User: How can a small helical protein grip a site made of exposed helix side chains, polar strand residues and a loop rich in proline and glycine? The target is bacterial 7,8-dihydroneopterin aldolase, and the binder has 93 residues.

Target: MEAKLKLENIEIYAYHGCLEHERKVGNRFRVDFECVYPALSAATSDNLQDALDYSQIYALITREMAQSSNLLENVTYRILNAVRNEFPLITNASVTVAKYNPPLGGQVFASSITMSF

Starting binder: GLATVIRRIETNIEVSEEIIAEVRAEGPSEADLANIAIVEDLLGEAQALLAEALAAEEDPERVARLEDINYNIKVRVANEFYLMEQRKKRRNQ

In silico complex, binder last:
């Protein structure tokens, strides 16, 4: 029995960007995470120990977002790779990292990258 | 915490003043100058609110206003930087 776990609209202030002022001033970012895992054990036992620990996933996301990257692809990949390595129970995962109001000379709500395994 | 927010605001004010000076030197359009004027007004308001926050009791409403003003400054200045860099590229062609 597969379940989907989501951590939606994680708002994080971070310092990703290719431009010096982006790395100094920072920006508002949003992270969306979802994954698929076998949940029958947790669903039947009602034991926290059998569940996927999403607080550790949140901590992982926060950790990687605290490390500045030039490209959204780099930080998004680092999060996805860490999830794969640290949570073998997860069979599929998707991560989106969005930068609000990217410096493109106009009014753009966000630019974002989604990566999956 | 409040100290982290204040540091971010101080950093943005400093970087914004530097970028505005650079934009003024690099052939700004009338639209750029109008946006710079808006930014300069916002900087004045941000500096006044920052001075109040440093001198007095924390007021959540004042801090929220300061954060909104600071974010508006950041977005406007980043866009001016982008436009300036595009003008430089066109001049080098």
């Amino acid at each position: 029995m597969e379940a989907k776990l989501k951590l939606e609209n994680i708002e994080i202030y971070a310092y990703h960007g290719c431009l010096e002022h982006e790395r100094k001033v920072g920006n508002r970012f949003r992270v969306d995470f979802e994954c698929v895992y076998p949940a029958l054990s947790a669903a039947t036992s009602d034991n926290l120990q059998d569940a996927l620990d999403y607080s550790q996933i949140y901590a992982l996301i926060t950790r990687e977002m605290a490390q500045s990257s030039n490209l959204l692809e780099n930080v998004t990949y680092r999060i996805l790779n860490a999830v794969r390595n640290e949570f073998p129970l997860i069979t599929n995962a998707s991560v989106t990292v969005a930068k609000y109001n990217p410096p493109l000379g106009g009014q753009v709500f966000a630019s974002s990258i989604t990566m999956s395994f | 915490g409040l100290a982290t927010v204040i540091r971010r605001i101080e950093t943005n004010i400093e970087v914004s003043e530097e970028i505005i000076a650079e934009v003024r030197a690099e052939g700004p359009s009338e639209a750029d100058l109008a946006n710079i004027a808006i930014v300069e007004d916002l900087l004045g308001e941000a500096q006044a609110l920052l001075a109040e926050a440093l001198a007095a009791e924390e007021d959540p409403e004042r801090v929220a206003r300061l954060e909104d003003i600071n974010y508006n400054i950041k977005v406007r200045v980043a866009n001016e930087f982008y436009l300036m860099e595009q003008r430089k590229k066109r001049r080098n062609q």

Advisor: Such a site offers nonpolar surface to cover and polar groups to pair with. Here the binder's first helix meets target Tyr13, His21 and Val25, while its third runs past His21, Asn27, Arg28 and the loop from Asn101 to Gly106. All structures and binding effects described here are computed predictions, not laboratory measurements.

User: Do F81Y, Y82W and L83M, in the binder's third helix, strengthen or weaken the complex?

Advisor: They are predicted to weaken it. Binder Phe81 originally lies against target Leu19 and His21, Tyr82 against Pro103 through Gly105, and Leu83 against Gly105. The mutant cannot be placed reliably, so no replacement can be singled out. The starting binder remains the working design.

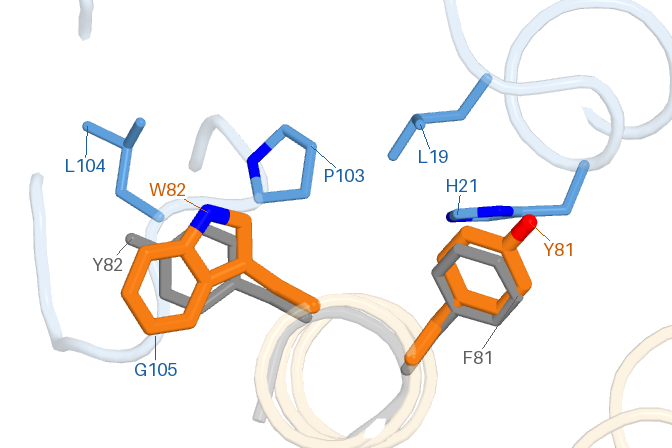
Y82W and F81Y near target Leu19, His21 and Pro103 through Gly105, with old side chains gray, new ones orange and target residues blue. Throughout, dashed lines are the polar contacts of just the one model drawn; a bond that most other predictions lack is treated as absent in the text.

User: With N12F, Y71N and Y82V, does the binder hold on as well as before?

Advisor: Yes, and far better, by prediction. In the first helix, Asn12 reached only target Val25; Phe12 also covers His21, which gains a hydrogen bond from binder Ser16. Asn71 keeps the hydrogen bond to target Asn101 with less packing, and Val82 retains only Pro103. Credit cannot be divided here, and all three enter the working design.

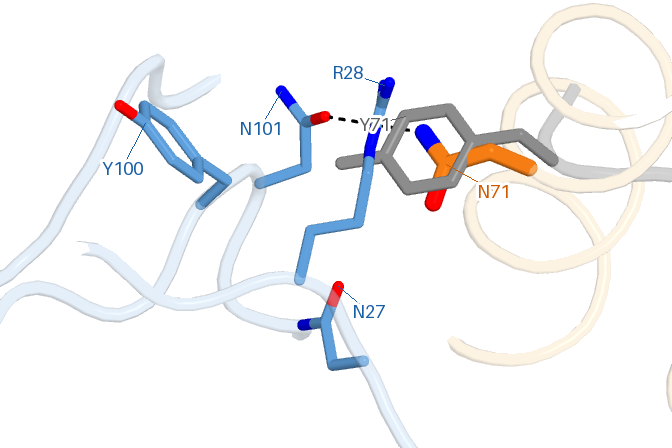
Y71N beside target Asn27, Arg28, Tyr100 and Asn101.

User: Is binding better after I19V, or not?

Advisor: Not better; predicted binding is about unchanged. Ile19, in the first helix, rests against target Glu20 and His21, whereas the shorter valine just grazes His21. That packing seems to contribute little. Ile19 stays.

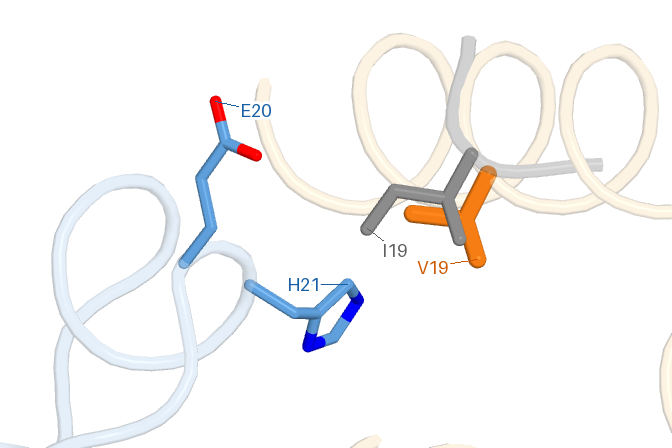
I19V beside target Glu20 and His21.

User: Up, down or flat: how do F12Q, I19Y and N79S affect binding?

Advisor: Down, in the prediction. Gln12 leaves target His21 and only brushes Val25, and Tyr19 finds no lasting contact. In the third helix, Asn79 hydrogen-bonds to the target backbone from Leu104 to Gly106, which the shorter serine only skims. Any of these losses could matter, and the mutant is dropped.

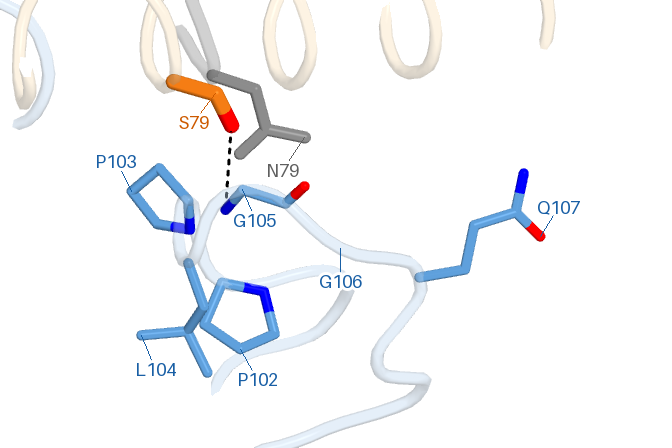
N79S beside the target stretch from Pro102 to Gln107.

User: Does F12L strengthen or weaken the complex?

Advisor: It weakens the modelled complex greatly. Leucine keeps target Val25 but loses His21. Binder Ser16's hydrogen bond to His21 also goes, as does binder Asp68's salt bridge with target Arg28. Being hydrophobic is evidently not enough; the broad, flat ring probably matters. Phe12 stays.

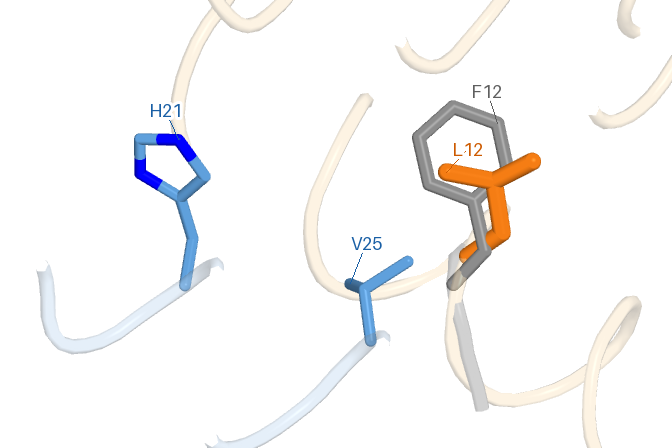
F12L beside target His21 and Val25.

User: Does the G44A mutant hold on as well as before?

Advisor: Yes, about as well, by prediction. Alanine generally suits helices better than glycine, but neither makes steady target contact from this spot in the second helix. The working design is unchanged.

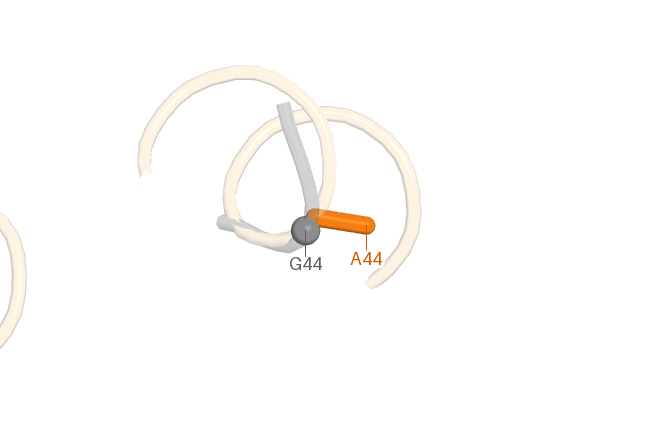
G44A, with no target residue close enough to draw.

User: Is binding better after V75I?

Advisor: No, it is expected to be about the same. Both residues lean from the third helix onto target Asn101, and the extra carbon finds no new partner. Val75 stays.

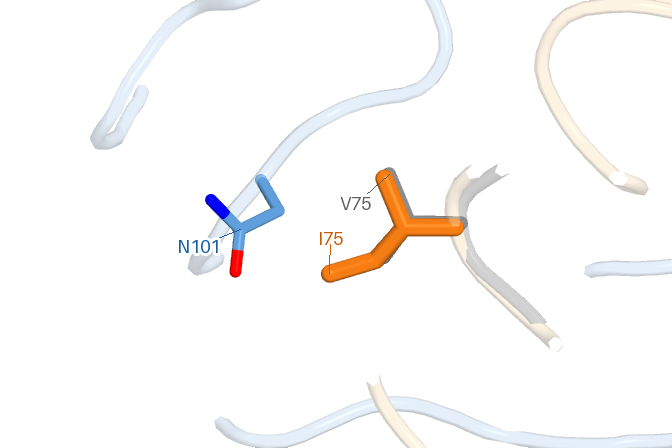
V75I beside target Asn101.

User: Up, down or flat for N79L, F81S and V82T?

Advisor: Far down, as computed. The mutant has no dependable placement, so its contacts are unknown. Leucine's side chain cannot make Asn79's hydrogen bonds to the target loop, serine lacks the ring that met His21, and threonine puts a hydroxyl where valine touched Pro103. Each is a possible cause, and none is kept.

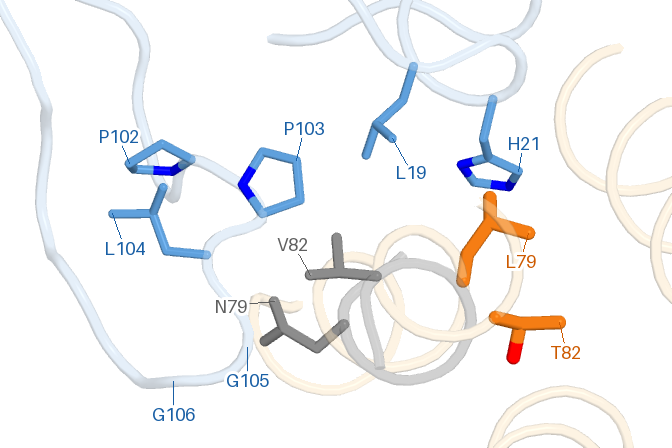
N79L and V82T, laid onto the earlier design's pose, near target Leu19, His21 and Pro102 through Gly106.

User: Does E22N strengthen or weaken the complex?

Advisor: It does neither, in the prediction. Glu22, in the first helix, sits near the like-charged target Glu20. Asparagine removes that charge but makes no stable contact, suggesting the repulsion costs little. Glu22 stays.

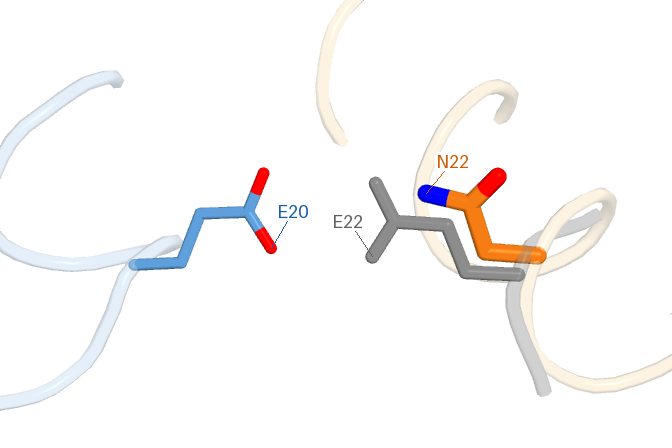
E22N near target Glu20.

User: Does the V82Q mutant hold on as well?

Advisor: Yes, its predicted hold is much the same. Like valine, glutamine contacts only target Pro103. Binder Val77, Ala78 and Glu85 pick up target His21, Pro103 and Leu19 respectively, without evident benefit. Val82 remains for this round.

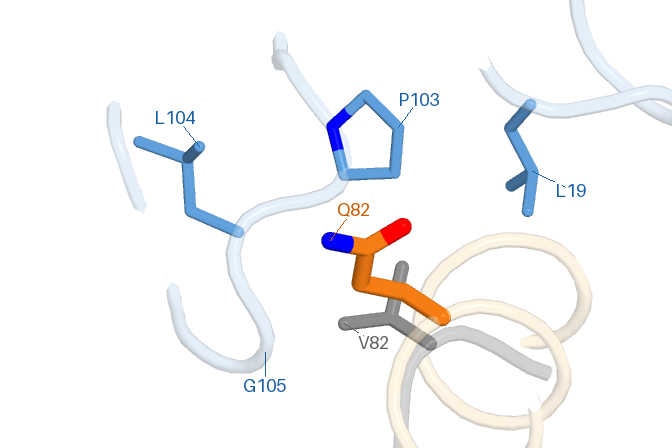
V82Q near target Leu19, Pro103, Leu104 and Gly105.

User: Is binding better after E18Q, or not?

Advisor: Not better; about unchanged, as modelled. Charged or neutral, this first-helix side chain only grazes target Lys24, so its charge seems unimportant. Glu18 stays.

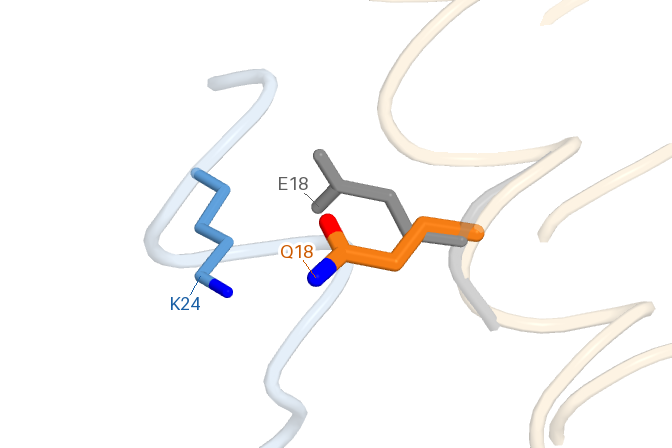
E18Q near target Lys24.

User: Up, down or flat for V82Y?

Advisor: Up, by prediction. Valine reached only target Pro103, while the restored tyrosine extends across Leu104 and Gly105 too. Binder Leu83 regains target Gly105, and binder Glu85 meets target Leu19. A flat ring plausibly suits a loop where glycine leaves the backbone exposed. Tyr82 joins the working design.

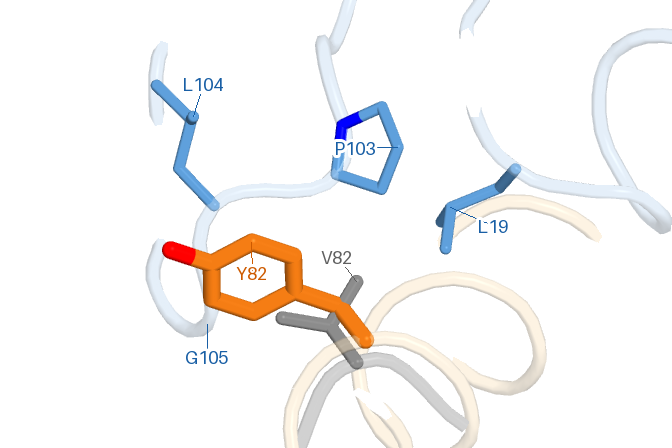
V82Y near target Leu19, Pro103, Leu104 and Gly105.

User: Does N71Y strengthen or weaken the complex?

Advisor: It strengthens the predicted complex. Asn71 touched target Arg28 and hydrogen-bonded to Asn101. Tyrosine lies along Asn27, Arg28 and Asn101, hydrogen-bonding to both asparagines, so it probably helps by combining a broad surface with a polar tip. Binder Glu67 gains a salt bridge to target Arg28 and binder Lys74 a hydrogen bond to Asn27, though binder Asn79 lets go of target Gly106. Tyr71 is carried forward.

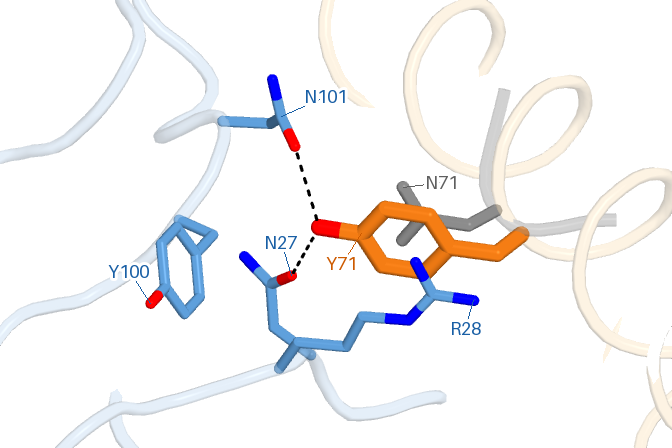
N71Y beside target Asn27, Arg28, Tyr100 and Asn101.

User: With E22Q, N79S and F81H, does the binder hold on as well?

Advisor: No, it is expected to hold far less well, and its position on the target is uncertain. Removing Glu22's charge made little difference earlier. Suspicion therefore falls on shortening Asn79, which bonded to the target loop, or on setting a more polar ring against target His21, but neither is isolated. The mutant is discarded.

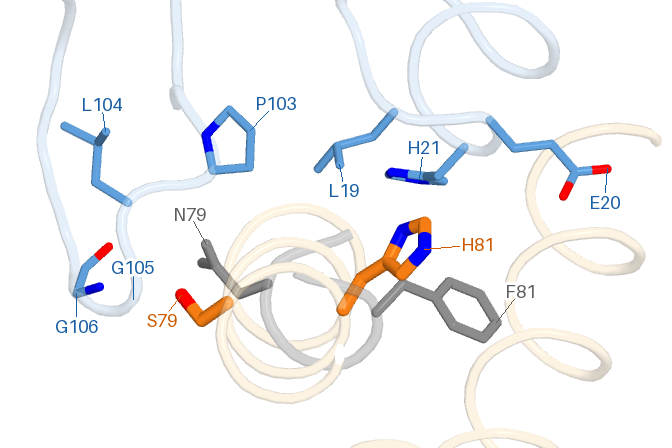
N79S and F81H near target Leu19 through His21 and Pro103 through Gly106.

User: Is binding better after I19L, E67D and Y71R?

Advisor: No, it is predicted to be worse. Leu19 preserves the contacts with target Glu20 and His21. In the third helix, however, the shorter Asp67 loses the salt bridge to target Arg28, as does neighboring Asp68. Arg71 gives up tyrosine's hydrogen bonds and brings positive charge beside Arg28. Disruption there is the likely cause, and none of these is kept.

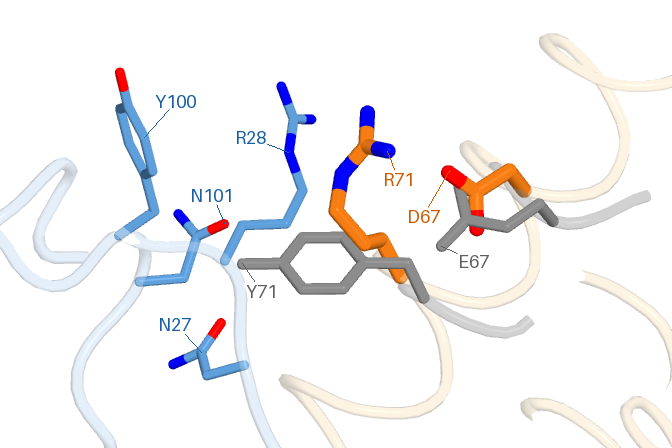
Y71R and E67D near target Asn27, Arg28, Tyr100 and Asn101.

User: Up, down or flat for Y71R, K74E and Y82A?

Advisor: Sharply down, as computed. Arg71 again crowds target Arg28 with like charge, and the salt bridges from binder Glu67 and Asp68 vanish. Lys74 lay against target Val25 and hydrogen-bonded to Asn27 and the Gly26 backbone; glutamate merely brushes His21 and Val25. Ala82 leaves the target loop for Leu19. The blame cannot be apportioned, and the working design stands.

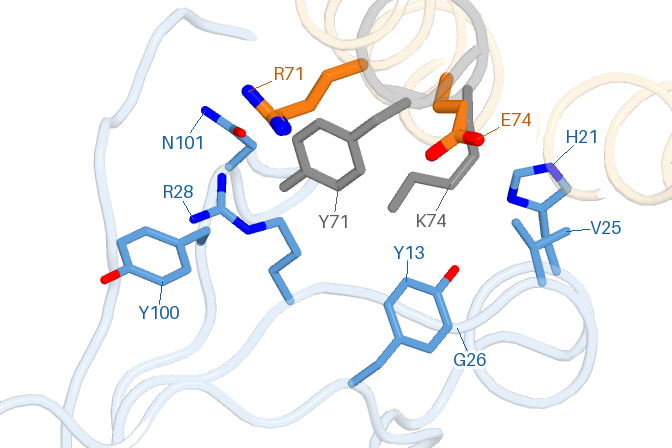
Y71R and K74E near target Tyr13, His21, Val25, Gly26, Arg28, Tyr100 and Asn101.

User: Does D41E strengthen or weaken the complex?

Advisor: Neither, in the prediction. Both acids sit in the second helix without a lasting target partner. Asp41 stays.

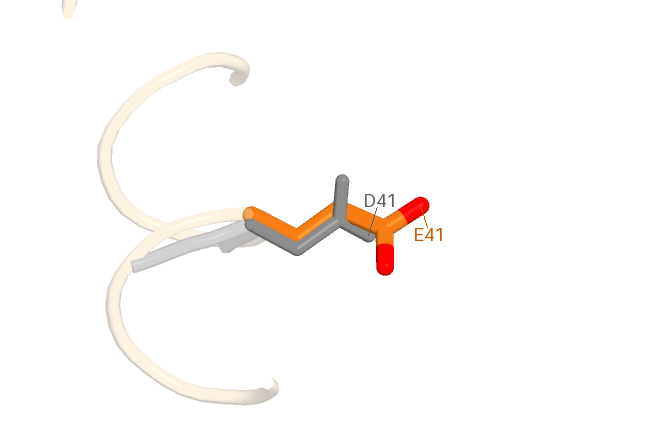
D41E, with no target residue near enough to draw.

User: Which design comes out best, and what does this target want?

Advisor: The best is the working design reached with N71Y: GLATVIRRIETFIEVSEEIIAEVRAEGPSEADLANIAIVEDLLGEAQALLAEALAAEEDPERVARLEDINYNIKVRVANEFYLMEQRKKRRNQ

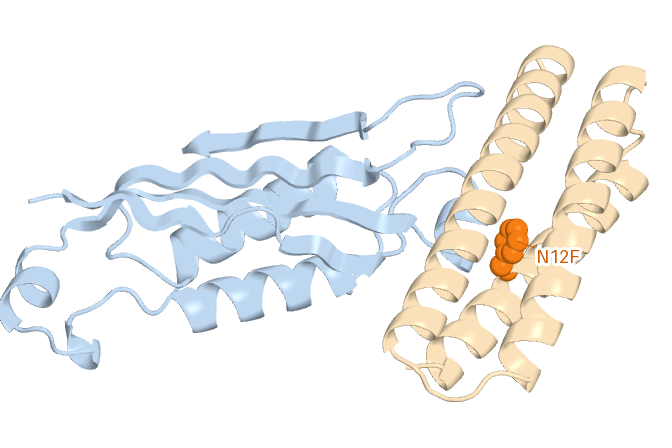
The whole final complex, target pale blue and binder pale orange, with orange spheres marking the side chain that differs from the start.

With both tyrosines restored, it differs from the start only by N12F. Its interface is confidently modelled and its predicted binding is far better, which isolates the value of that replacement.

The predictions favor aromatic rings at three binder positions: Phe12 over target His21 and Val25, Tyr71 along Asn27, Arg28 and Asn101, and Tyr82 across Pro103 through Gly105. They also support keeping binder Lys74 by target Gly26 and Asn27, Asn79 bonded to the loop backbone, Phe81 against His21, and Glu67 and Asp68 paired with Arg28. That evidence is less direct, since none of those was replaced alone.

Single replacements at binder positions 18, 19, 22, 41, 44 and 75 make little predicted difference. The predictions argue against leucine at 12 and against giving up either tyrosine for a small side chain. More tentatively, they warn against losing Asn79's hydrogen bonds or placing positive charge beside target Arg28.